# Editing a minibinder against a MerR-type protein

The surface covered by the binder combined an exposed stretch of loop near the target's N-terminus with the faces of several helices, mixing hydrophobic patches with charged side chains. The target was an HTH merR-type domain-containing protein from Apilactobacillus, possibly just one domain of it, and the binder had 94 residues.

Target sequence: MSGLKKLFPEKIDLNRLIFKIGEVSKMMDVSTRQLRYWEQKGYITSIRDDKSRSRVFNMENLNKVTLIKHYLDKGFTLTAANETASENIAKMRYLRRFMMNAFEDVETIDGQPVVNLGYFNKEKTSILYASVDENNEIKYCVVDIKKEG

Starting binder: GDVDYDYYFKDNYLIIVVIVDDDGDRYRFTFSKKTKGLSKDKVKKLVKFAIKIAKALVDALKNIGNGDSFFFPFFFDDDDDDDYDYFEVHFDKL

The predicted pose of the binder on its target:
Amino acid sequence: MSGLKKLFPEKIDLNRLIFKIGEVSKMMDVSTRQLRYWEQKGYITSIRDDKSRSRVFNMENLNKVTLIKHYLDKGFTLTAANETASENIAKMRYLRRFMMNAFEDVETIDGQPVVNLGYFNKEKTSILYASVDENNEIKYCVVDIKKEG
Amino acid sequence: GDVDYDYYFKDNYLIIVVIVDDDGDRYRFTFSKKTKGLSKDKVKKLVKFAIKIAKALVDALKNIGNGDSFFFPFFFDDDDDDDYDYFEVHFDKL
Repeated sequence: MSGLKKLFPEKIDLNRLIFKIGEVSKMMDVSTRQLRYWEQKGYITSIRDDKSRSRVFNMENLNKVTLIKHYLDKGFTLTAANETASENIAKMRYLRRFMMNAFEDVETIDGQPVVNLGYFNKEKTSILYASVDENNEIKYCVVDIKKEG
Repeated sequence: GDVDYDYYFKDNYLIIVVIVDDDGDRYRFTFSKKTKGLSKDKVKKLVKFAIKIAKALVDALKNIGNGDSFFFPFFFDDDDDDDYDYFEVHFDKL
């Protein structure tokens, strides 16, 4: 978290952006009837705004609507589209959790950008670096930490 | 893409309007947030945030059909207990 926080100092949680069902429908080109049905099935979950008592959706729900629509457009059944979308979201959450805990910085070594992914080992004596070359190929390097001061 | 914006206060709400022009397609986002008062610095930060979000939403809307739509939110758990600290978003394609 701390490394990525340096790059993204924004304090506003994106899930505090809320959209009424009509807005989601317009943005995602999914009818309100479809959206209500998906909610009835438990595939998306609305949030009640206590003040307006309106059904609202956050950014996480928008992401899932987008994925369900994508798989429906590819010919999946609704059940399969939801299952696949749910699996993809779980993978994205794990990747985010990994990066929030592993990423330290983008550094420069010999004039080239490298990603510092943190300690390679439990003893915290080595750092794992990763880079992308001009051919989009990934290279990894483990560098020992030398105690000089 | 070009971006135009304005903000104003109405009935205890901060209203931020962002218009994004992307290759002749114009998108308008209206962000509304209930407030009891905001410092000038806080308002500036919220406006900058709204502009970033509007641009990201346009990109996402254009990529929906490709399956490449991507929201990769970096959330800070800002435990602000000021009730109703949500931005309601309204969208229009102009």

All structures were predicted, and all binding changes came from a computational model's assessment of those interfaces, with nothing measured. Each candidate carried a set of binder edits and was compared with the incumbent, the best design so far.

## F29M + F75L + E88D

In the starting binder, Phe29 grazed target Met27. Loop residue Phe75 lay against target Leu14 and Arg96, with a backbone hydrogen bond to the latter, and strand residue Glu88 formed a salt bridge with target Lys20.

The predicted effect was strongly negative, and the starting design stayed. The model could not place this candidate confidently, leaving no contacts to explain the result.

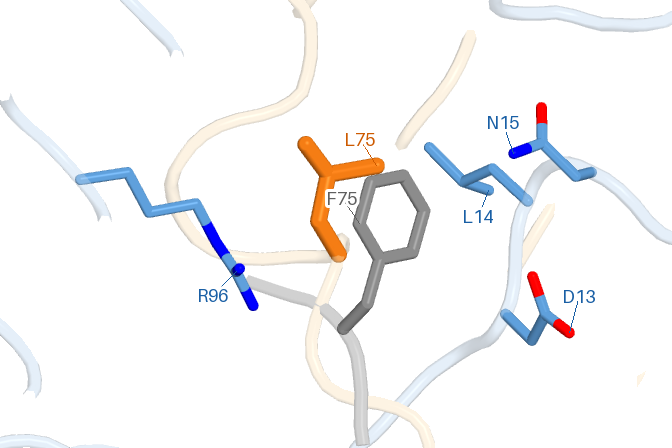
F75L near target Leu14 and Arg96, with the old side chain gray, the new one orange and target residues blue. In every panel, a dashed line is a polar contact in that particular model; the text follows the consensus of the predictions, so the two can differ.

## A60M + I64P + Y84S

Binder Ala60, in the first helix, and loop residue Tyr84 had no stable contacts. Ile64, just beyond that helix, rested on target Met28 and Thr66.

These edits were expected to help, and the candidate became the incumbent. Met60 reached target Leu62 and Thr66, Pro64 met target His70, and Ser84 brushed target Arg16. Methionine plausibly filled space that alanine left empty, while proline may have stiffened the helix exit, though neither was tested alone.

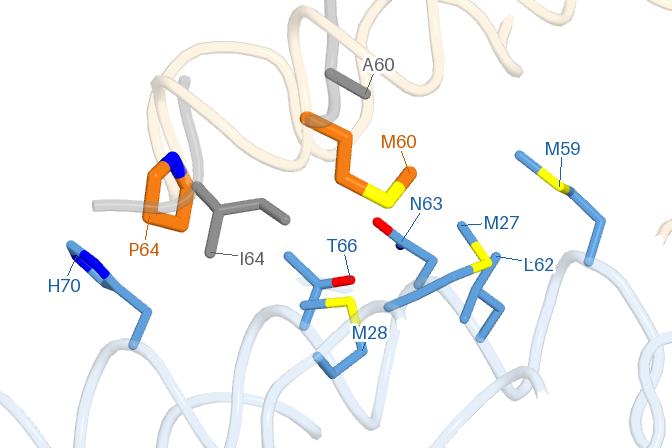
I64P and A60M beside target Leu62, Thr66 and His70.

## A50M + L61I + F70Y

On the binder's first helix, Ala50 made no lasting contact and Leu61 touched target Met27 and Met28. Loop residue Phe70 leaned on target Met92.

The predicted effect was positive, so all three edits were carried forward. Met50 reached target Leu17, Ile61 kept only Met27, and Tyr70 had no steady partner. Extra burial of the hydrophobic Leu17 was a plausible source of the gain.

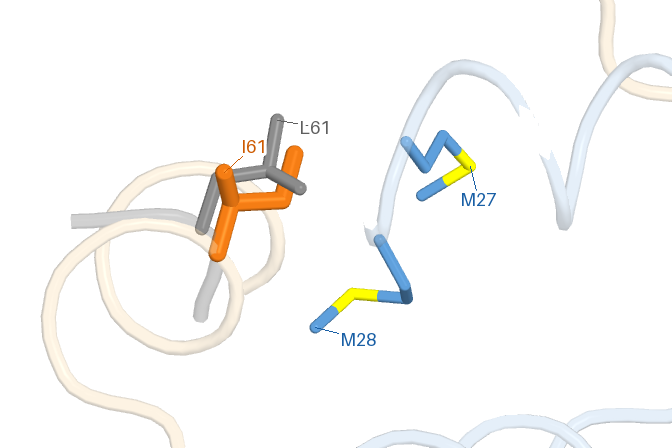
L61I next to target Met27 and Met28.

## D68E + D80N + F91E

Binder Asp68 touched target Asn63 and formed a backbone hydrogen bond to it, while Asp80 had no regular partner. Phe91, on the fourth strand, packed against target Lys26 and Met27, its backbone bonding to target Glu23 and Lys26.

This combination was expected to hurt. Glu68 lost Asn63, and Asn80 gained nothing. Glu91 kept the backbone bonds but lost the Lys26 packing and sat near Glu23, where like charges probably repelled.

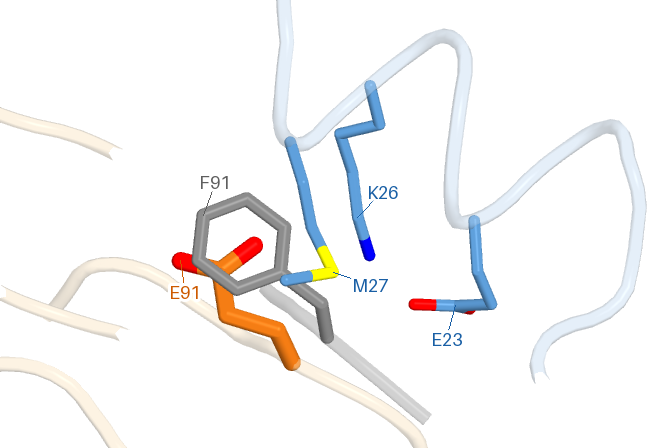
F91E among target Glu23, Lys26 and Met27.

## L57K + P64G + Y86S

The binder's helical Leu57 touched target Met59, Pro64 lay on target Thr66 and His70, and loop residue Tyr86 covered target Arg16 and Ile18.

A large negative effect was predicted. Lys57 added contact with target Leu62 and a hydrogen bond to target Asn63, Gly64 kept only a backbone bond to His70, and Ser86 retained both partners while bonding to the Arg16 backbone. These bonds may not have repaid burying a charge and removing two rings.

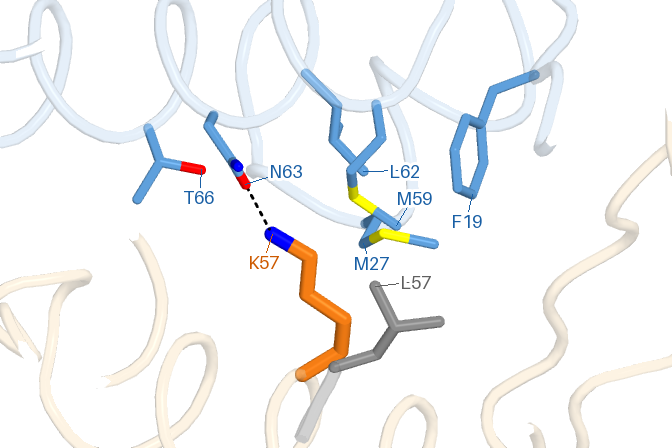
L57K near target Met59, Leu62 and Asn63.

## M50W + G67M + F91D

Binder Met50 rested on target Leu17, Gly67 skimmed target Asn63 and Leu67, and Phe91 lay against target Lys26 and Met27.

The set was expected to hurt badly. No reliable binding arrangement emerged, so crowding by tryptophan and repulsion between binder Asp91 and target Glu23 remained conjectures.

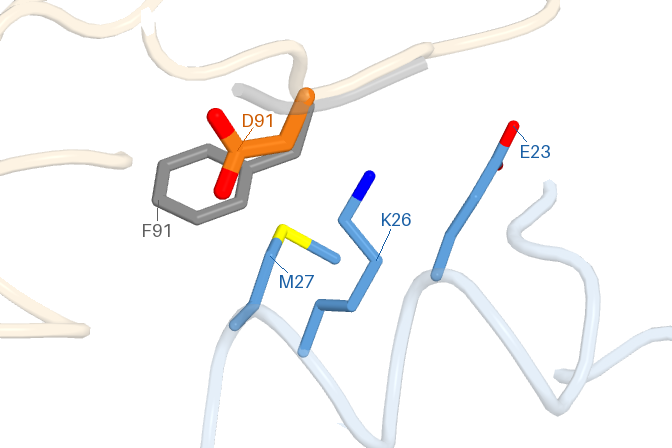
F91D beside target Glu23, Lys26 and Met27.

## L46F + F49P + F75M

Binder Leu46 and Phe49, both helical, touched target Ile12. Phe49 and Phe75 both contacted target Leu14.

The predicted effect was about neutral, and the incumbent stayed. Phe46 and Met75 had no stable contacts, while Pro49 kept Ile12. Binder Met50 now reached Ile12 too, and binder Lys52 paired with target Glu10, perhaps offsetting the losses.

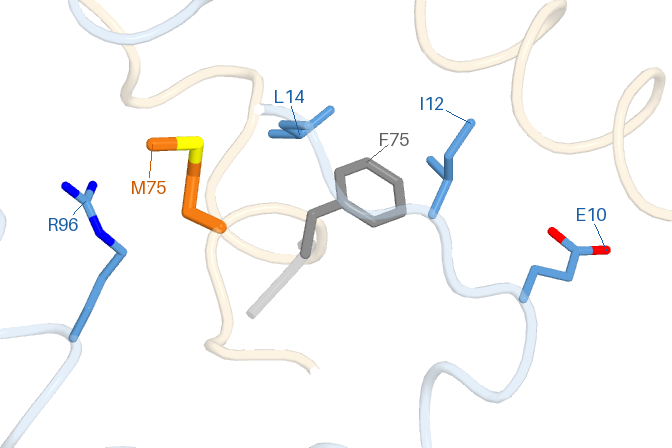
F75M near target Ile12, Leu14 and Arg96.

## L57Q + F75Y + F91Y

Binder Leu57 sat on target Met59, Phe75 on target Leu14, and Phe91 on target Lys26 and Met27.

Here the predicted effect was negative. Gln57 touched target Phe19, Met27 and Met59, Tyr75 merely grazed target Lys5, and Tyr91 preserved the old contacts. Placing a polar amide among hydrophobic groups may have been costly, and binder Ile61 also lost Met27.

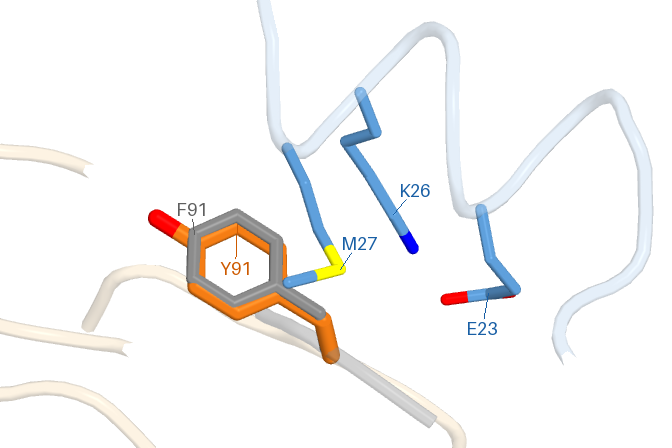
F91Y with target Glu23, Lys26 and Met27.

## I61L + P64G + Y86D

Binder Ile61 contacted target Met27, Pro64 met target Thr66 and His70, and Tyr86 lay over target Arg16 and Ile18.

Together the edits were expected to hurt. Leu61 added target Met28, but Gly64 made only glancing contacts. Asp86 kept its partners while approaching target Asp49, so both a looser loop and charge repulsion could have contributed.

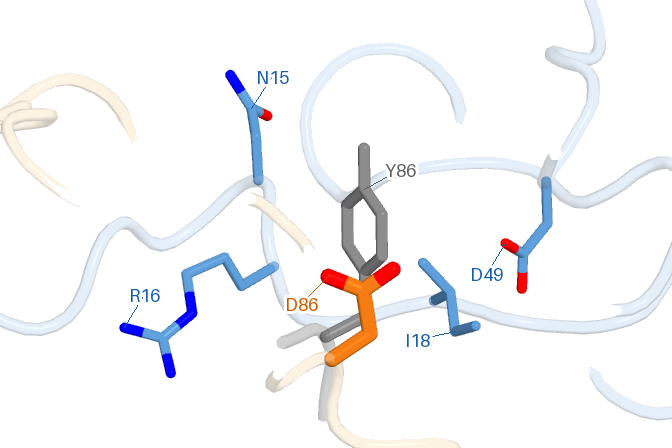
Y86D near target Arg16, Ile18 and Asp49.

## F71V + F72Y + Y86H

In the binder's long loop, Phe71 spanned target Leu14 and Met59, Phe72 touched target Met99, and Tyr86 contacted target Arg16 and Ile18.

The prediction was negative. Val71 and Tyr72 made no steady contacts, and His86 kept only Ile18. Valine was probably too short to bridge the two hydrophobic side chains.

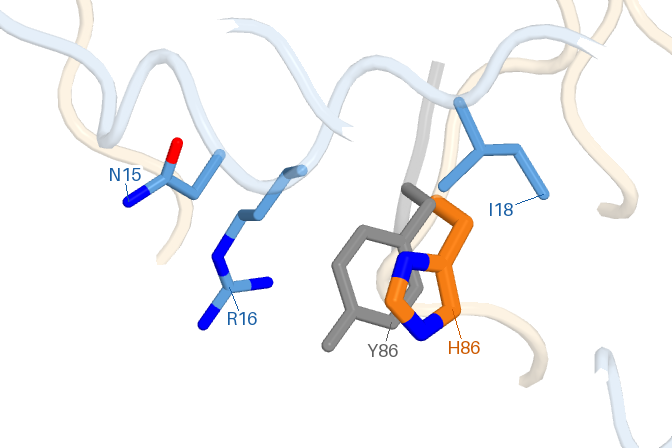
Y86H alongside target Arg16 and Ile18.

## L46I + M60G + F91R

Binder Leu46 touched target Ile12, Met60 covered target Leu62, Asn63 and Thr66, and Phe91 rested on target Lys26 and Met27.

This candidate was expected to hurt considerably. Ile46 held its contact, Gly60 only brushed Thr66, and Arg91 lost the Lys26 packing. Glycine likely left a gap and destabilized the binder's helix.

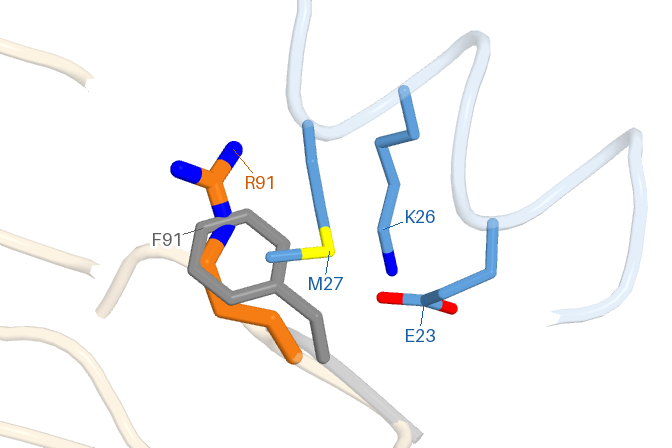
F91R by target Glu23, Lys26 and Met27.

## I61L + D77G + E88D

Binder Ile61 touched target Met27, loop residue Asp77 sat near the like-charged target Asp13, and Glu88 paired with target Lys20.

Little change was predicted, and the edits were not kept. Leu61 held Met27, Gly77 grazed target Lys11, and Asp88 traded the salt bridge for contact with target Ile18. Relieving one repulsion may have balanced losing one attraction.

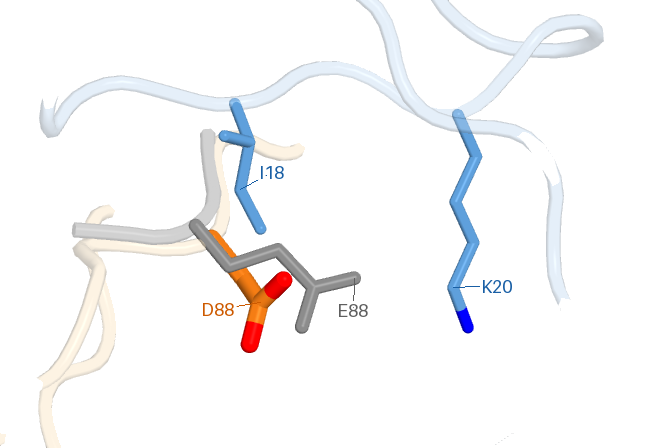
E88D near target Ile18 and Lys20.

## G67E + Y86D + F91L

Binder Gly67 lightly touched target Asn63 and Leu67. Tyr86 lay on target Arg16 and Ile18, and Phe91 on target Lys26 and Met27.

The predicted effect came out negative. Glu67 skimmed target Tyr71 and Asn88, and Asp86 kept both partners. Leu91 lost the Lys26 packing, and binder Asp92 lost its salt bridge to that lysine, suggesting that a ring helped hold it in place.

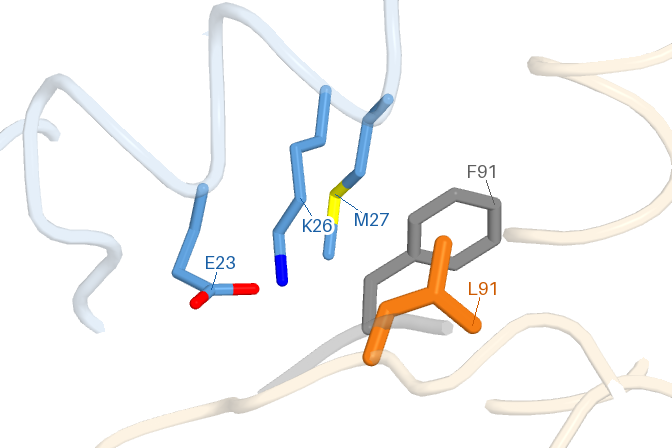
F91L against target Glu23, Lys26 and Met27.

## M50G + M60F + I61A

Along the binder's helix, Met50 touched target Leu17, Met60 reached target Leu62, Asn63 and Thr66, and Ile61 met target Met27.

The predicted effect was sharply negative. Gly50 lost its partner, Phe60 contacted target Met59 instead, and Ala61 only brushed target Met27 and Met28. The helix probably lost much of its hydrophobic fit, with a rigid ring unable to follow methionine's path.

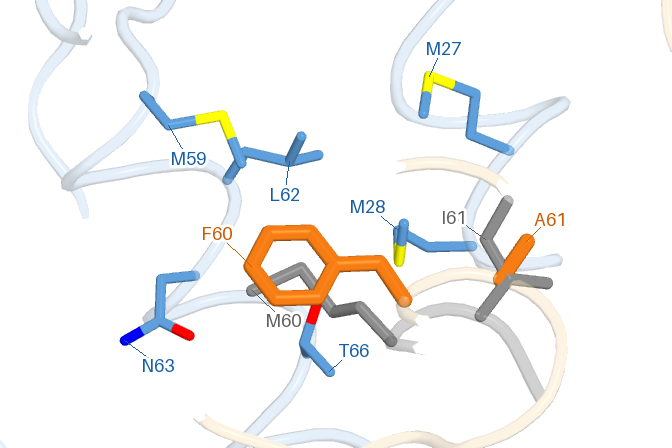
M60F and I61A facing target Met27, Met59, Leu62 and Thr66.

## P64Q + S69F + P73Y

In the binder's loop, Pro64 contacted target Thr66 and His70, Ser69 grazed target Met92, and Pro73 rested on target Phe8.

These changes were expected to hurt. Gln64 shifted to target Lys69, and neither new aromatic side chain found a steady partner. Removing two prolines may have relaxed a loop shape that suited the target.

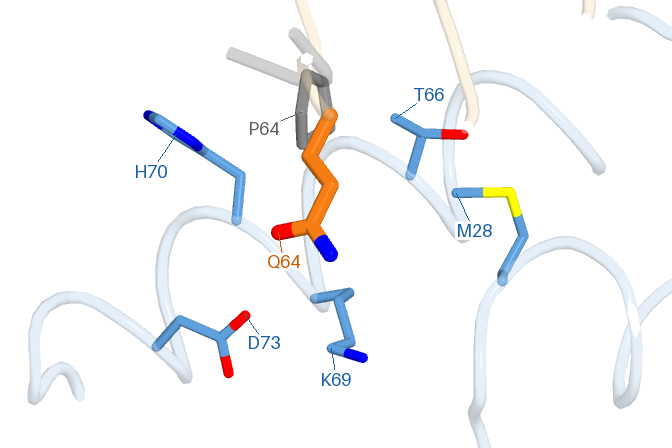
P64Q near target Thr66, Lys69 and His70.

## F71H + F75Q + D80E

Binder Phe71 touched target Leu14 and Met59, Phe75 also met Leu14, and Asp80 had no lasting contact.

A negative effect was predicted. His71 lost both partners, Gln75 stayed on Leu14, and Glu80 remained unengaged. More polar side chains likely suited this hydrophobic patch less well.

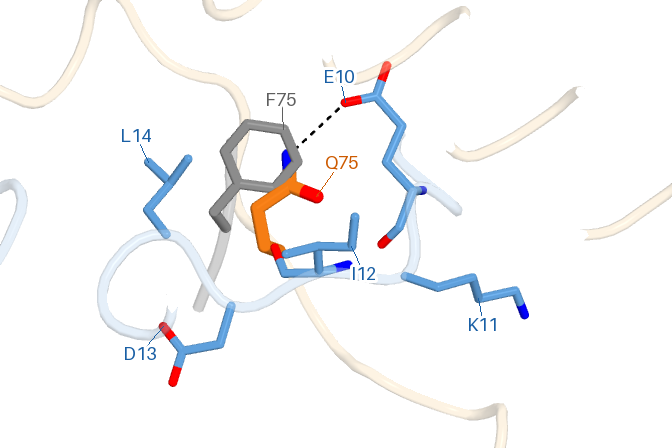
F75Q beside target Ile12, Asp13 and Leu14.

## I61L + P64I + D77P

Binder Ile61 lay on target Met27, Pro64 on target Thr66 and His70, and Asp77 near target Asp13.

The edits were expected to hurt. Leu61 added target Met28, Ile64 kept Thr66 but swapped packing on His70 for a backbone hydrogen bond, and Pro77 grazed target Lys11 and Asp13. The contacts offered no clear explanation, although loop shape may have mattered.

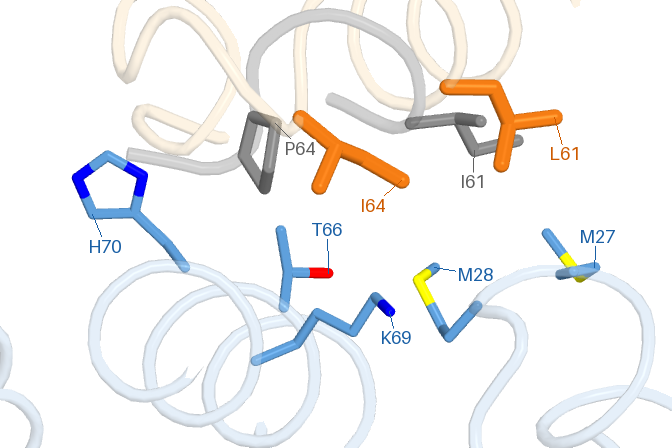
P64I and I61L near target Met27, Met28, Thr66 and His70.

## L46K + M60R + F91Y

Binder Leu46 contacted target Ile12, Met60 lay across target Leu62, Asn63 and Thr66, and Phe91 touched target Lys26 and Met27.

The predicted effect was negative. Lys46 lost Ile12, Arg60 made only a hydrogen bond to Asn63, and Tyr91 again preserved the old contacts. Exchanging hydrophobic packing for charged side chains was the likelier cost.

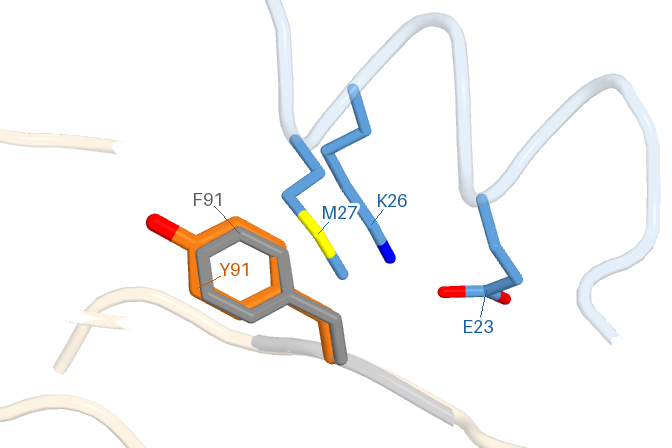
F91Y next to target Glu23, Lys26 and Met27.

## The resulting design

The best design combined A60M + I64P + Y84S with A50M + L61I + F70Y. It was predicted to bind far better than the start, and its interface was modelled with confidence.

Final binder: GDVDYDYYFKDNYLIIVVIVDDDGDRYRFTFSKKTKGLSKDKVKKLVKFMIKIAKALVDMIKNPGNGDSYFFPFFFDDDDDDDSDYFEVHFDKL

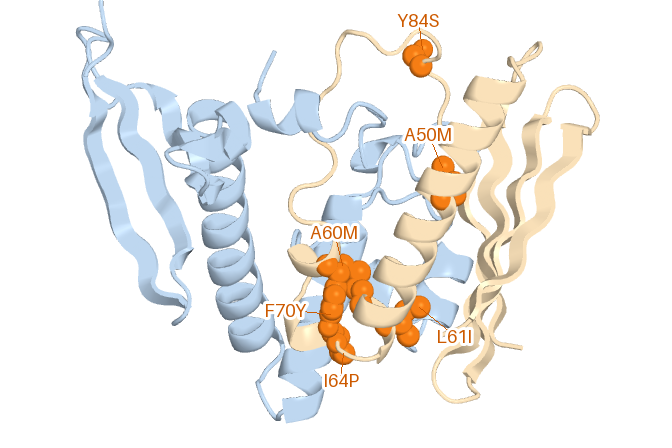
The whole final complex, with the target pale blue, the binder pale orange and side chains that differ from the start as orange spheres.

## What this target wanted from a binder

Because edits always came in groups, preferences at single positions remained inferences. The predictions favored a hydrophobic binder helix: Met50 on target Leu17, Leu57 on target Met59, flexible Met60 across target Leu62, Asn63 and Thr66, and isoleucine or leucine at 61 against target Met27. Beyond the helix, they favored Pro64 against target His70 and Phe71 bridging target Leu14 and Met59.

Binder Phe87 and Val89 formed backbone hydrogen bonds along target Arg16 to Ile18, extending the binder's strand pairing onto the target. Around this anchor, the predictions favored Tyr86 over target Arg16 and Ile18, and Phe91 on target Lys26 and Met27. Every candidate that changed either fared worse, even when tyrosine at 91 kept the contacts. Binder positions 46, 49, 75, 77 and 88 looked more forgiving, each having changed in a near-neutral candidate.

The predictions argued against glycine at binder positions 50, 60 and 64, polar or charged replacements at 57, 60 and 71, and acids near target Glu23 or Asp49. New hydrogen bonds did not appear to make up for lost hydrophobic packing.